Mutations in a minibinder against a Bacillales single-stranded DNA-binding protein

The target was a single-stranded DNA-binding protein from Bacillales: MINQVTLVGRLTKDPELKTTSDGTPVTQVTLAVSRNFRNQNGEIEADFVLCTLWRKAAENTAQYCRKGSVVGVTGRLHTRNYEKEGKRVYITEVIGEQIRFLGAKPHVDNSSPSPSPTPAPAPSQTQSPNSEPREKKEEVPVGS

The starting minibinder had this sequence: NHLSPAERGLAQILRVFDLLDEFDDEVRKYVMAGGSYREIQRLVDKYKALIRQRFGVSERQVAQYGRLINIYIEQAIMEKAMAQ

In silico complex, binder last:
């Protein structure tokens, strides 16, 4: 059976790295995934997706991300449930298998218009496009 | 205002996230203390009103942020269950 999810979104809060009793790193984050179109009111809606990350993905997220960071997550859907006030509540979450940091780095690297950065720095370096995936049309006109 | 429209939009989203961090902190306290769902609902109503007042968003957008609010409530409940 095919179960694959790929998301790009912003963290809604700073990630917290936790450890299970067996020493396994885990973090849960919620991604704000903006839609790429407006509704009939001209508003851009977002989907909020709970993601659970394990082991190295959890450690990397806690180390490199903060509230507002843009990330790409690949993983799979997982459903679970719990009881609340006598009702069964069903939750769908993403179990993240890989995470990529897509834009949160400062723009200071634009002072170096080198053709390609060398691989000597960290592997996923400053390839930050604009970190603002917004499609607002009805914004107030540019400044007064 | 020196921010572009895109920069203003991002700043507003981050400010809503900051506000809902406060909600998350408070709801965790109520849940860990054994607080009733009535107390949690009062907290939800408070923060939805704050979102409306501070950001002038539509009711549809308030409902969207209500989904994030519900995620934080669910996470607090699960954390208490795991802590026993």
């Amino acid at each position: 059976m095919i179960n694959q999810v790929t998301l790009v979104g912003r963290l809604t809060k700073d990630p917290e790295l936790k450890t299970t009793s067996d020493g396994t790193p885990v973090t849960q984050v919620t991604l704000a995934v903006s839609r790429n179109f407006r509704n009939q009111n001209g508003e851009i809606e977002a989907d909020f997706v709970l993601c659970t990350l394990w082991r190295k993905a959890a450690e990397n997220t806690a180390q490199y991300c903060r509230k507002g960071s843009v990330v790409g997550v690949t993983g799979r859907l997982h459903t679970r449930n719990y009881e609340k006030e006598g009702k069964r509540v069903y939750i769908t979450e993403v179990i993240g298998e890989q995470i990529r940091f897509l834009g949160a780095k400062p723009h200071v690297d634009n002072s170096s218009p080198s053709p390609s950065p060398t691989p000597a720095p960290a592997p996923s370096q400053t390839q930050s496009p604009n970190s603002e995936p917004r499609e607002k049309k009805e914004e107030v006109p540019v400044g007064s | 205002n020196h921010l572009s429209p895109a920069e203003r939009g991002l700043a507003q989203i981050l400010r809503v996230f900051d506000l809902l961090d406060e909600f998350d902190d408070e709801v965790r306290k109520y849940v860990m203390a054994g607080g009733s769902y009535r107390e949690i609902q009062r907290l939800v109503d408070k923060y939805k009103a704050l979102i409306r007042q501070r950001f002038g968003v539509s009711e549809r957008q308030v409902a969207q942020y209500g989904r994030l609010i519900n995620i934080y409530i669910e996470q607090a409940i699960m954390e208490k269950a795991m802590a026993q």

Every structure and outcome described here came from computation, and none from measurement.

Step 1. Together, the binder mutations Glu7Gln and Tyr37Asp were predicted to be harmless, and the starting design remained the parent sequence, the one on which further mutations were made. Position 7, in helix 1, had no stable contact with the target before or after. In helix 2, Tyr37 had rested against target Lys84, which the shorter aspartate only grazed, while binder Met78 picked up a contact with target Arg80.

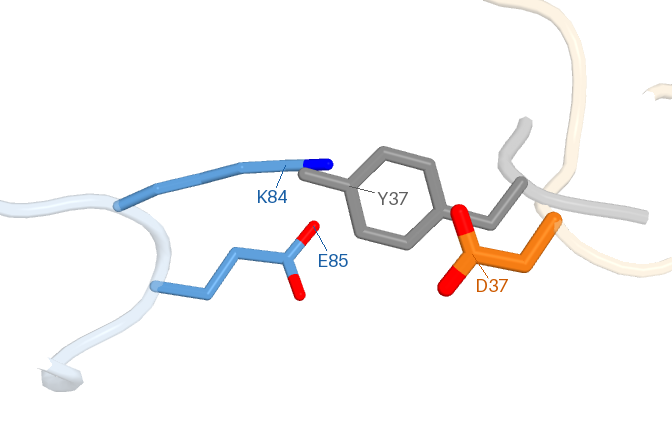
Binder mutation Tyr37Asp, with the old side chain in gray, the new one in orange, and target Lys84 and Glu85 in blue. Throughout, dashed lines are the polar contacts of just the one model drawn; the text counts only contacts that most of the models share.

Step 2. Leu10Phe, in the binder's first helix, was predicted to be harmful and was dropped. Leucine had lain against Arg10 on a target strand, and phenylalanine kept that contact while also reaching target Gly68. The contacts alone did not explain the setback, though a rigid ring may have been too bulky for this spot.

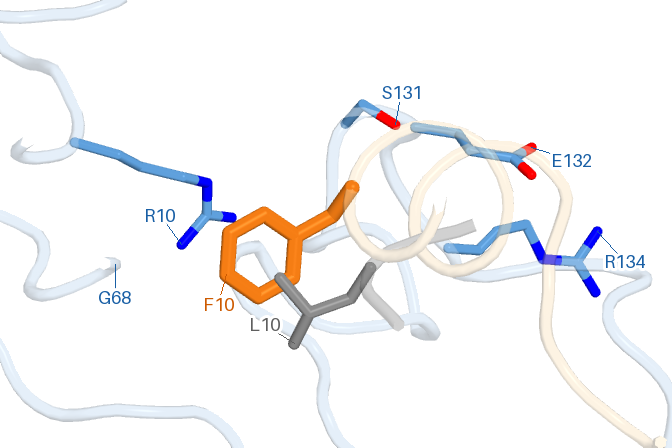
Leu10Phe on the binder, with target residues including Arg10 and Gly68.

Step 3. In helix 3, Gln64Met was predicted to be very helpful, and it entered the parent sequence. Glutamine had touched only target Glu45. With a shift in the binder's position, methionine met target Glu45, Ala46 and Phe48. A flexible, nonpolar side chain probably suited the alanine methyl group and the phenyl ring better than a polar amide, which is costly to take out of water.

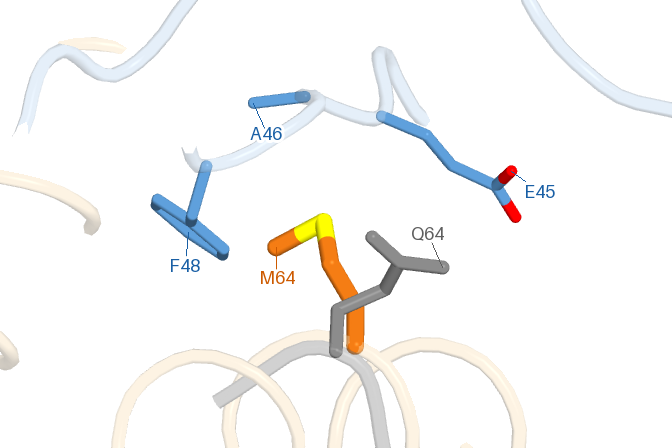
Gln64Met on the binder, beside target Glu45, Ala46 and Phe48.

Step 4. The neighboring mutation Tyr65Ala was predicted to be severely harmful, so tyrosine stayed. Its ring had leaned against target Phe48, and with only a methyl group left there, the binder could no longer be placed reliably on the target. That suggested an anchoring role for the aromatic pair, although the variant's own contacts could not be interpreted.

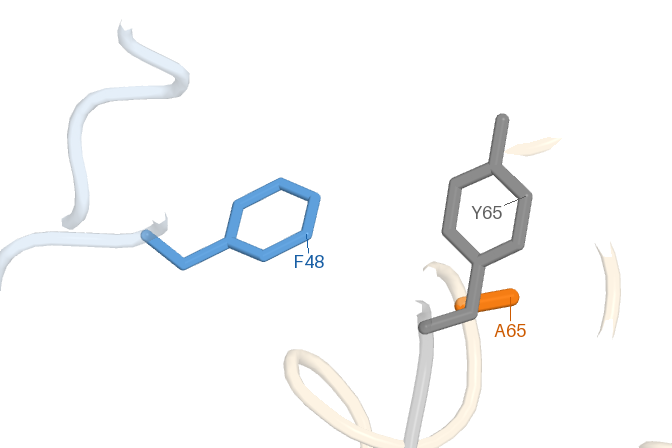
Binder mutation Tyr65Ala, shown with target Phe48.

Step 5. The prediction for Asp21Gly, in helix 1, was that it was harmless but no improvement, and the parent sequence was unchanged. Glycine gave up the aspartate's salt bridge to target Lys67. The binder shifted, and its Asp18 settled against that same lysine, which may have made up for the loss.

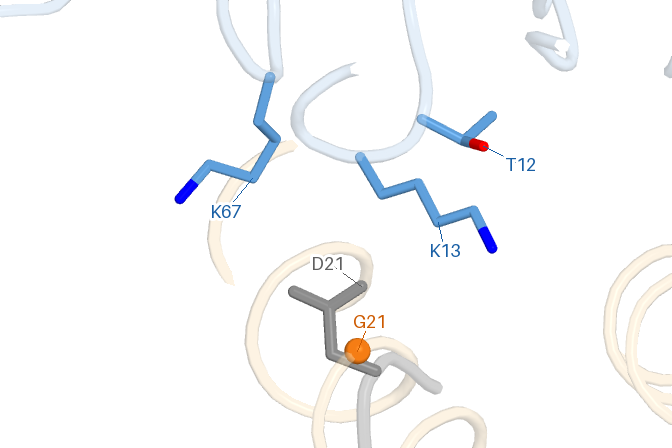
Asp21Gly on the binder, near target Thr12, Lys13 and Lys67.

Step 6. Leu10Asn was predicted to be harmless and was not adopted. Asparagine scarcely reached target Arg10, the binder moved, and binder Glu74 lost its contact with target Ile91. The leucine's contact therefore seemed to contribute little, since position 10 accepted a small polar residue more readily than the large aromatic one of step 2.

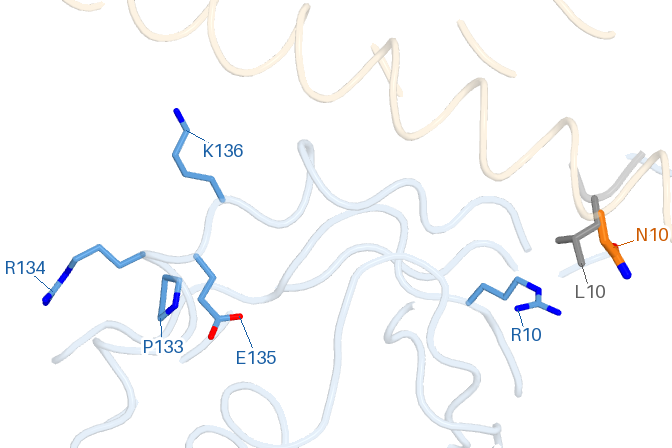
Leu10Asn on the binder, with target Arg10 and the stretch from Pro133 to Lys136.

Step 7. Tyr65Met, in helix 3, was rejected after being predicted to be very harmful. Where tyrosine had sat firmly against target Phe48, methionine made only glancing contact. Taken with the alanine result, this implied that nonpolar character was not enough here, and that the broad face of a ring probably mattered.

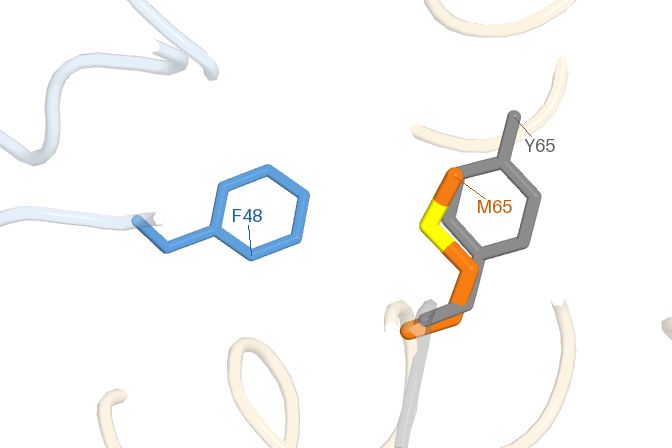
Binder mutation Tyr65Met, next to target Phe48.

Step 8. A strongly harmful effect was predicted for Asp21Leu, which was discarded. The salt bridge to target Lys67 disappeared, and leucine lay against target Lys13 instead. The binder also shifted, bringing its Tyr37 against target Glu85. Because glycine had lost the same bridge without penalty, the likelier problem was a bulky, greasy side chain among charged loop residues.

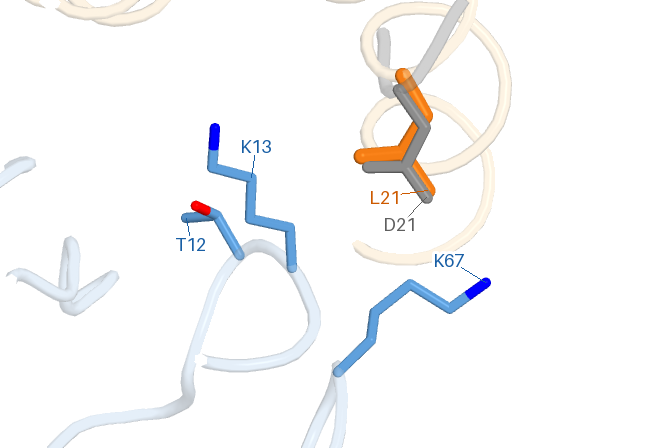
Asp21Leu on the binder, with target Thr12, Lys13 and Lys67.

Step 9. Glu74Asp, in helix 3, was predicted to be helpful and joined Met64 in the parent sequence. The mutation kept the negative charge and shortened the side chain by one methylene group. Both residues touched Ile91 on a target strand, so this contact did not account for the gain. One possibility was that the shorter side chain had less freedom to lose at the interface.

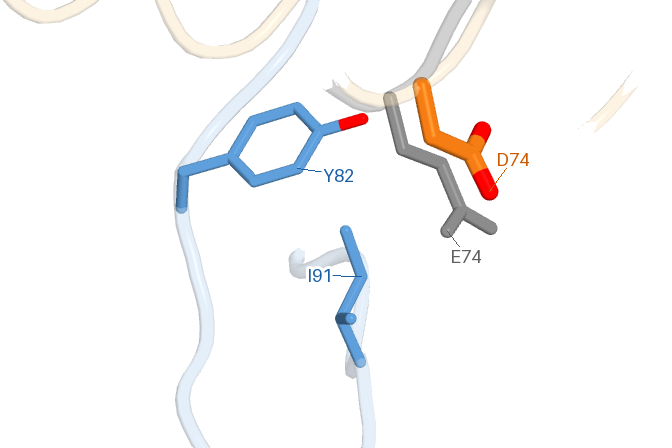
Binder mutation Glu74Asp, alongside target Tyr82 and Ile91.

Step 10. Arg28Asn, in helix 1, was predicted to be harmless, leaving the parent sequence as it stood. Arginine had formed a salt bridge with target Glu16, but it also sat near the positive charges of target Lys13 and Lys18. Asparagine made no lasting contact, so an attraction and a repulsion were removed together and may have roughly cancelled.

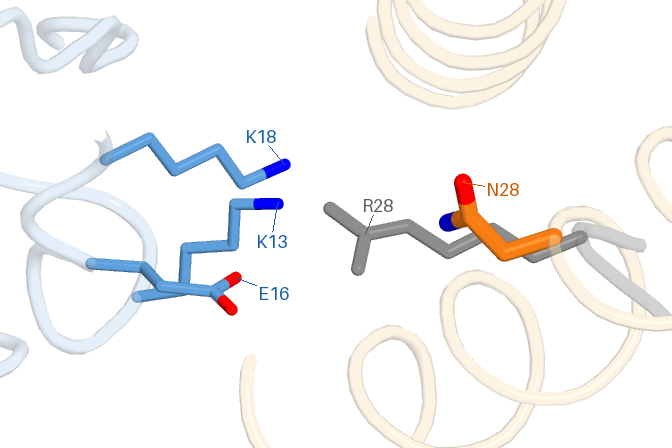
Arg28Asn on the binder, with target Lys13, Glu16 and Lys18.

Step 11. In helix 3, Arg60Thr came out as harmless in the prediction and was not carried forward. The salt bridge to target Glu45 was lost, and threonine merely brushed target Asn39, Asn41 and Glu45. The bridge appeared dispensable, as ion pairs often are when water competes for both partners.

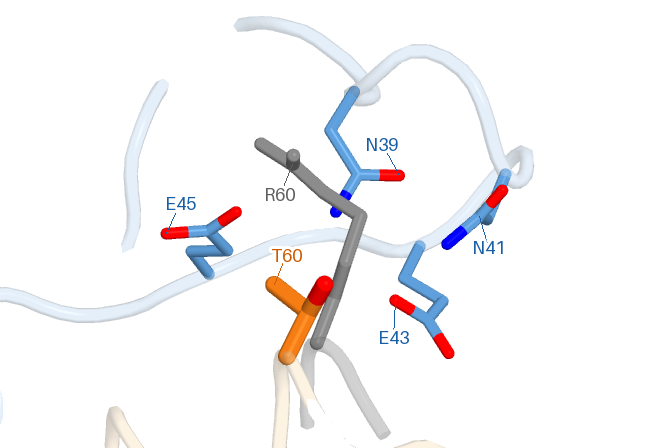
Binder mutation Arg60Thr, near target Asn39, Asn41, Glu43 and Glu45.

Step 12. Leu14Phe in helix 1 and Ile77Gln in helix 3 were jointly predicted to be harmful, and neither was kept. Leucine had skimmed target Lys67 and Gly68, whereas phenylalanine pressed against Gly68. Glutamine retained isoleucine's contact with target Tyr82 but not that with Lys84. The binder moved as well, and its Phe17 came away from target Lys67. Added bulk at one site or lost nonpolar surface at the other could have been responsible.

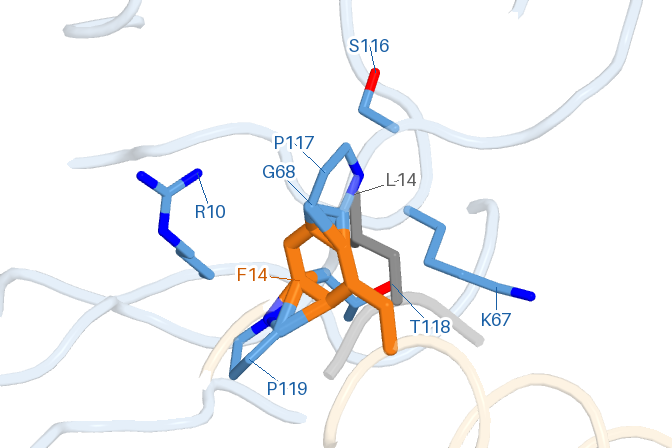
Leu14Phe on the binder, with target residues including Arg10, Lys67 and Gly68.

Step 13. The pair Arg28Tyr and Gln75Thr was predicted to be harmless, and the parent sequence stayed the same. Like asparagine before it, tyrosine at position 28 gave up the arginine's mixed charge interactions and found no steady partner. In helix 3, glutamine had rested on target Leu50, while threonine only just reached target Gln28 and Leu50. Binder Ile71 gained a contact with that leucine, perhaps compensating.

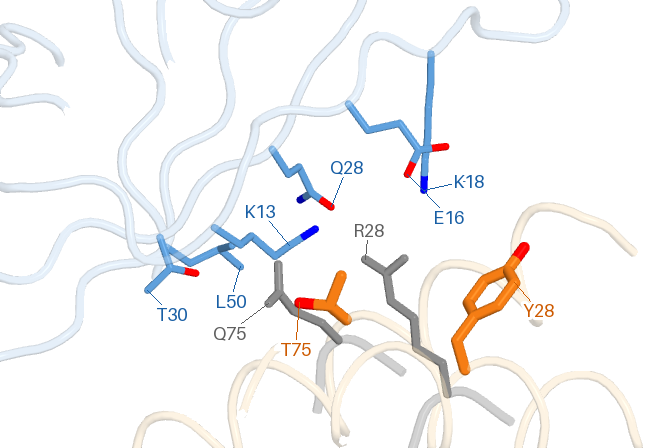
Binder mutations Arg28Tyr and Gln75Thr, with target Lys13, Glu16, Lys18, Gln28, Thr30 and Leu50.

Step 14. Combining Tyr37Lys with Ser58Lys was predicted to be highly harmful, and both were set aside. Lys37 traded the ring's contacts with target Lys84 and Glu85 for a salt bridge to Glu85. In the binder loop before helix 3, Ser58 had hydrogen-bonded to target Glu43, but lysine hardly touched target Asn41 or Glu43. Placing positive charges near acidic residues was evidently not sufficient, although the blame could not be assigned to either mutation.

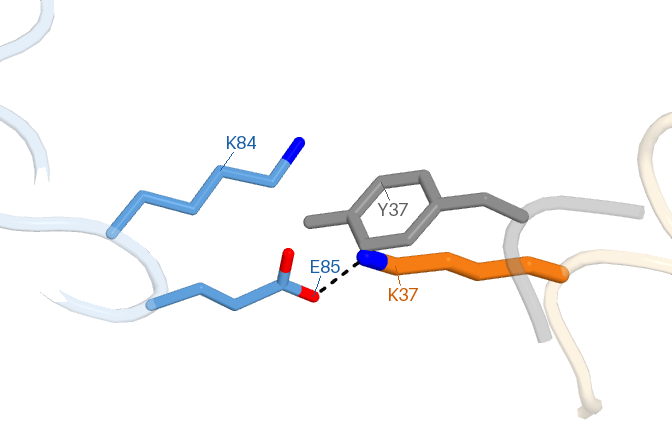
Tyr37Lys on the binder, beside target Lys84 and Glu85.

Step 15. Asp24Glu with Arg60Tyr was predicted to be harmful and was not retained. In helix 1, glutamate preserved the salt bridge to target Lys13 and also lay against it. Tyr60 exchanged the bridge to target Glu45 for contacts with target Asn39, Gln40 and Asn41, including a hydrogen bond to Gln40. Meanwhile, binder Arg67 paired with target Glu45, and binder Arg28 lost its bridge to target Glu16. These mixed changes offered no clear cause.

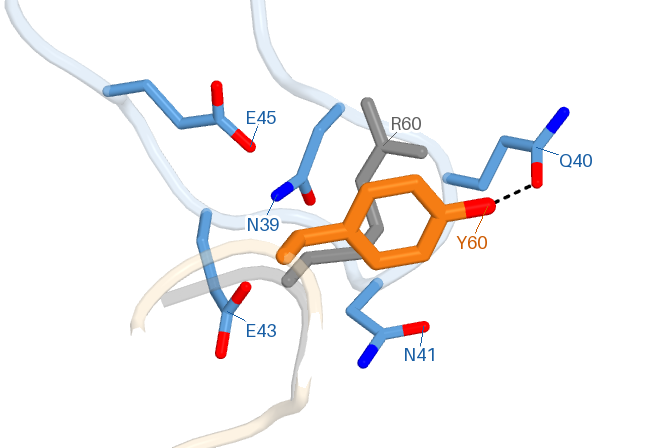
Binder mutation Arg60Tyr, with target Asn39, Gln40, Asn41, Glu43 and Glu45.

Step 16. Phe17Trp and Asp21Gly, both in helix 1, were predicted to be helpful together and became part of the parent sequence. Phenylalanine had touched target Thr12, Phe48 and Lys67. The larger tryptophan left Phe48, kept the others, and spread onto target Arg10, Leu11 and Ala32. Glycine again lost the bridge to target Lys67, and binder Gln61 gained a hydrogen bond to target Glu43. Since Asp21Gly alone had made no difference on an earlier parent sequence, the indole's wider coverage was a plausible explanation, but tryptophan was never tested without the glycine.

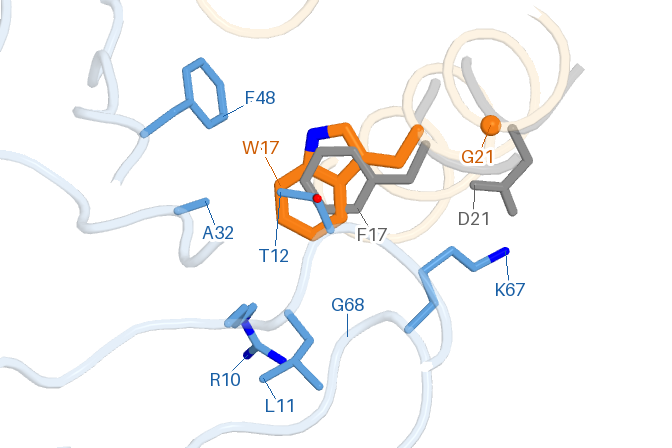
Phe17Trp and Asp21Gly on the binder, with target Arg10, Leu11, Thr12, Ala32, Phe48, Lys67 and Gly68.

Step 17. On its own, Tyr37Asp was predicted to be harmless, and tyrosine was retained. Aspartate replaced the ring's contacts with a salt bridge to target Lys84, while sitting near the like charge of target Glu85. Gains and losses may have balanced, and as in step 1, the ring did not seem essential.

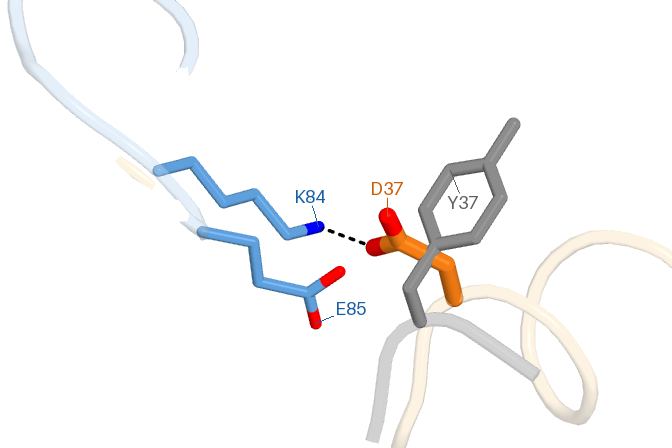
Binder mutation Tyr37Asp, near target Lys84 and Glu85.

The best design carried Phe17Trp, Asp21Gly, Gln64Met and Glu74Asp. It had a confidently modelled interface and was predicted to be far better than the start: NHLSPAERGLAQILRVWDLLGEFDDEVRKYVMAGGSYREIQRLVDKYKALIRQRFGVSERQVAMYGRLINIYIDQAIMEKAMAQ

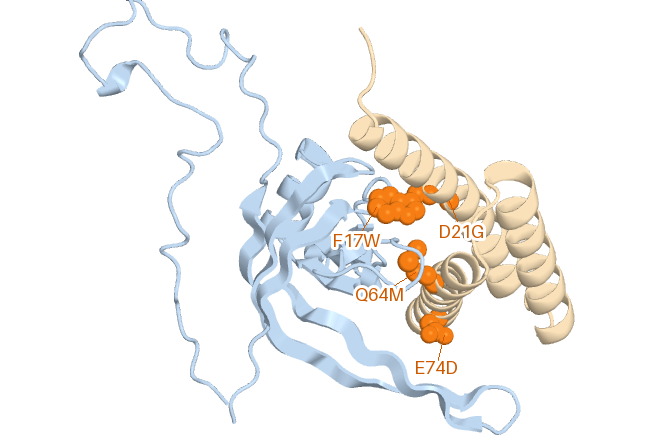
The whole final complex, with the target in pale blue, the binder in pale orange, and the side chains that differ from the start as orange spheres.

Overall, the predictions favored a binder that surrounded target Phe48 with nonpolar side chains from helix 3. The strongest evidence was for methionine at position 64 and tyrosine at 65, with the unvaried Leu68 and Ile71 completing the patch. They also favored tryptophan at 17, paired with glycine at 21, to cover the surface around target Thr12. At position 74 they preferred the shorter acid, aspartate, which in the final model touched target Ile91 and hydrogen-bonded to target Tyr82.

Around this core, the salt bridges from binder positions 21, 28 and 60 could each be given up, and position 37 accepted aspartate. The predictions argued against alanine or methionine at 65, leucine at 21 and phenylalanine at 10. They also disfavored three pairs whose members could not be judged separately: Leu14Phe with Ile77Gln, Tyr37Lys with Ser58Lys, and Asp24Glu with Arg60Tyr. What they favored most was a close nonpolar fit against the target's strands, without extra bulk at positions 10 and 21.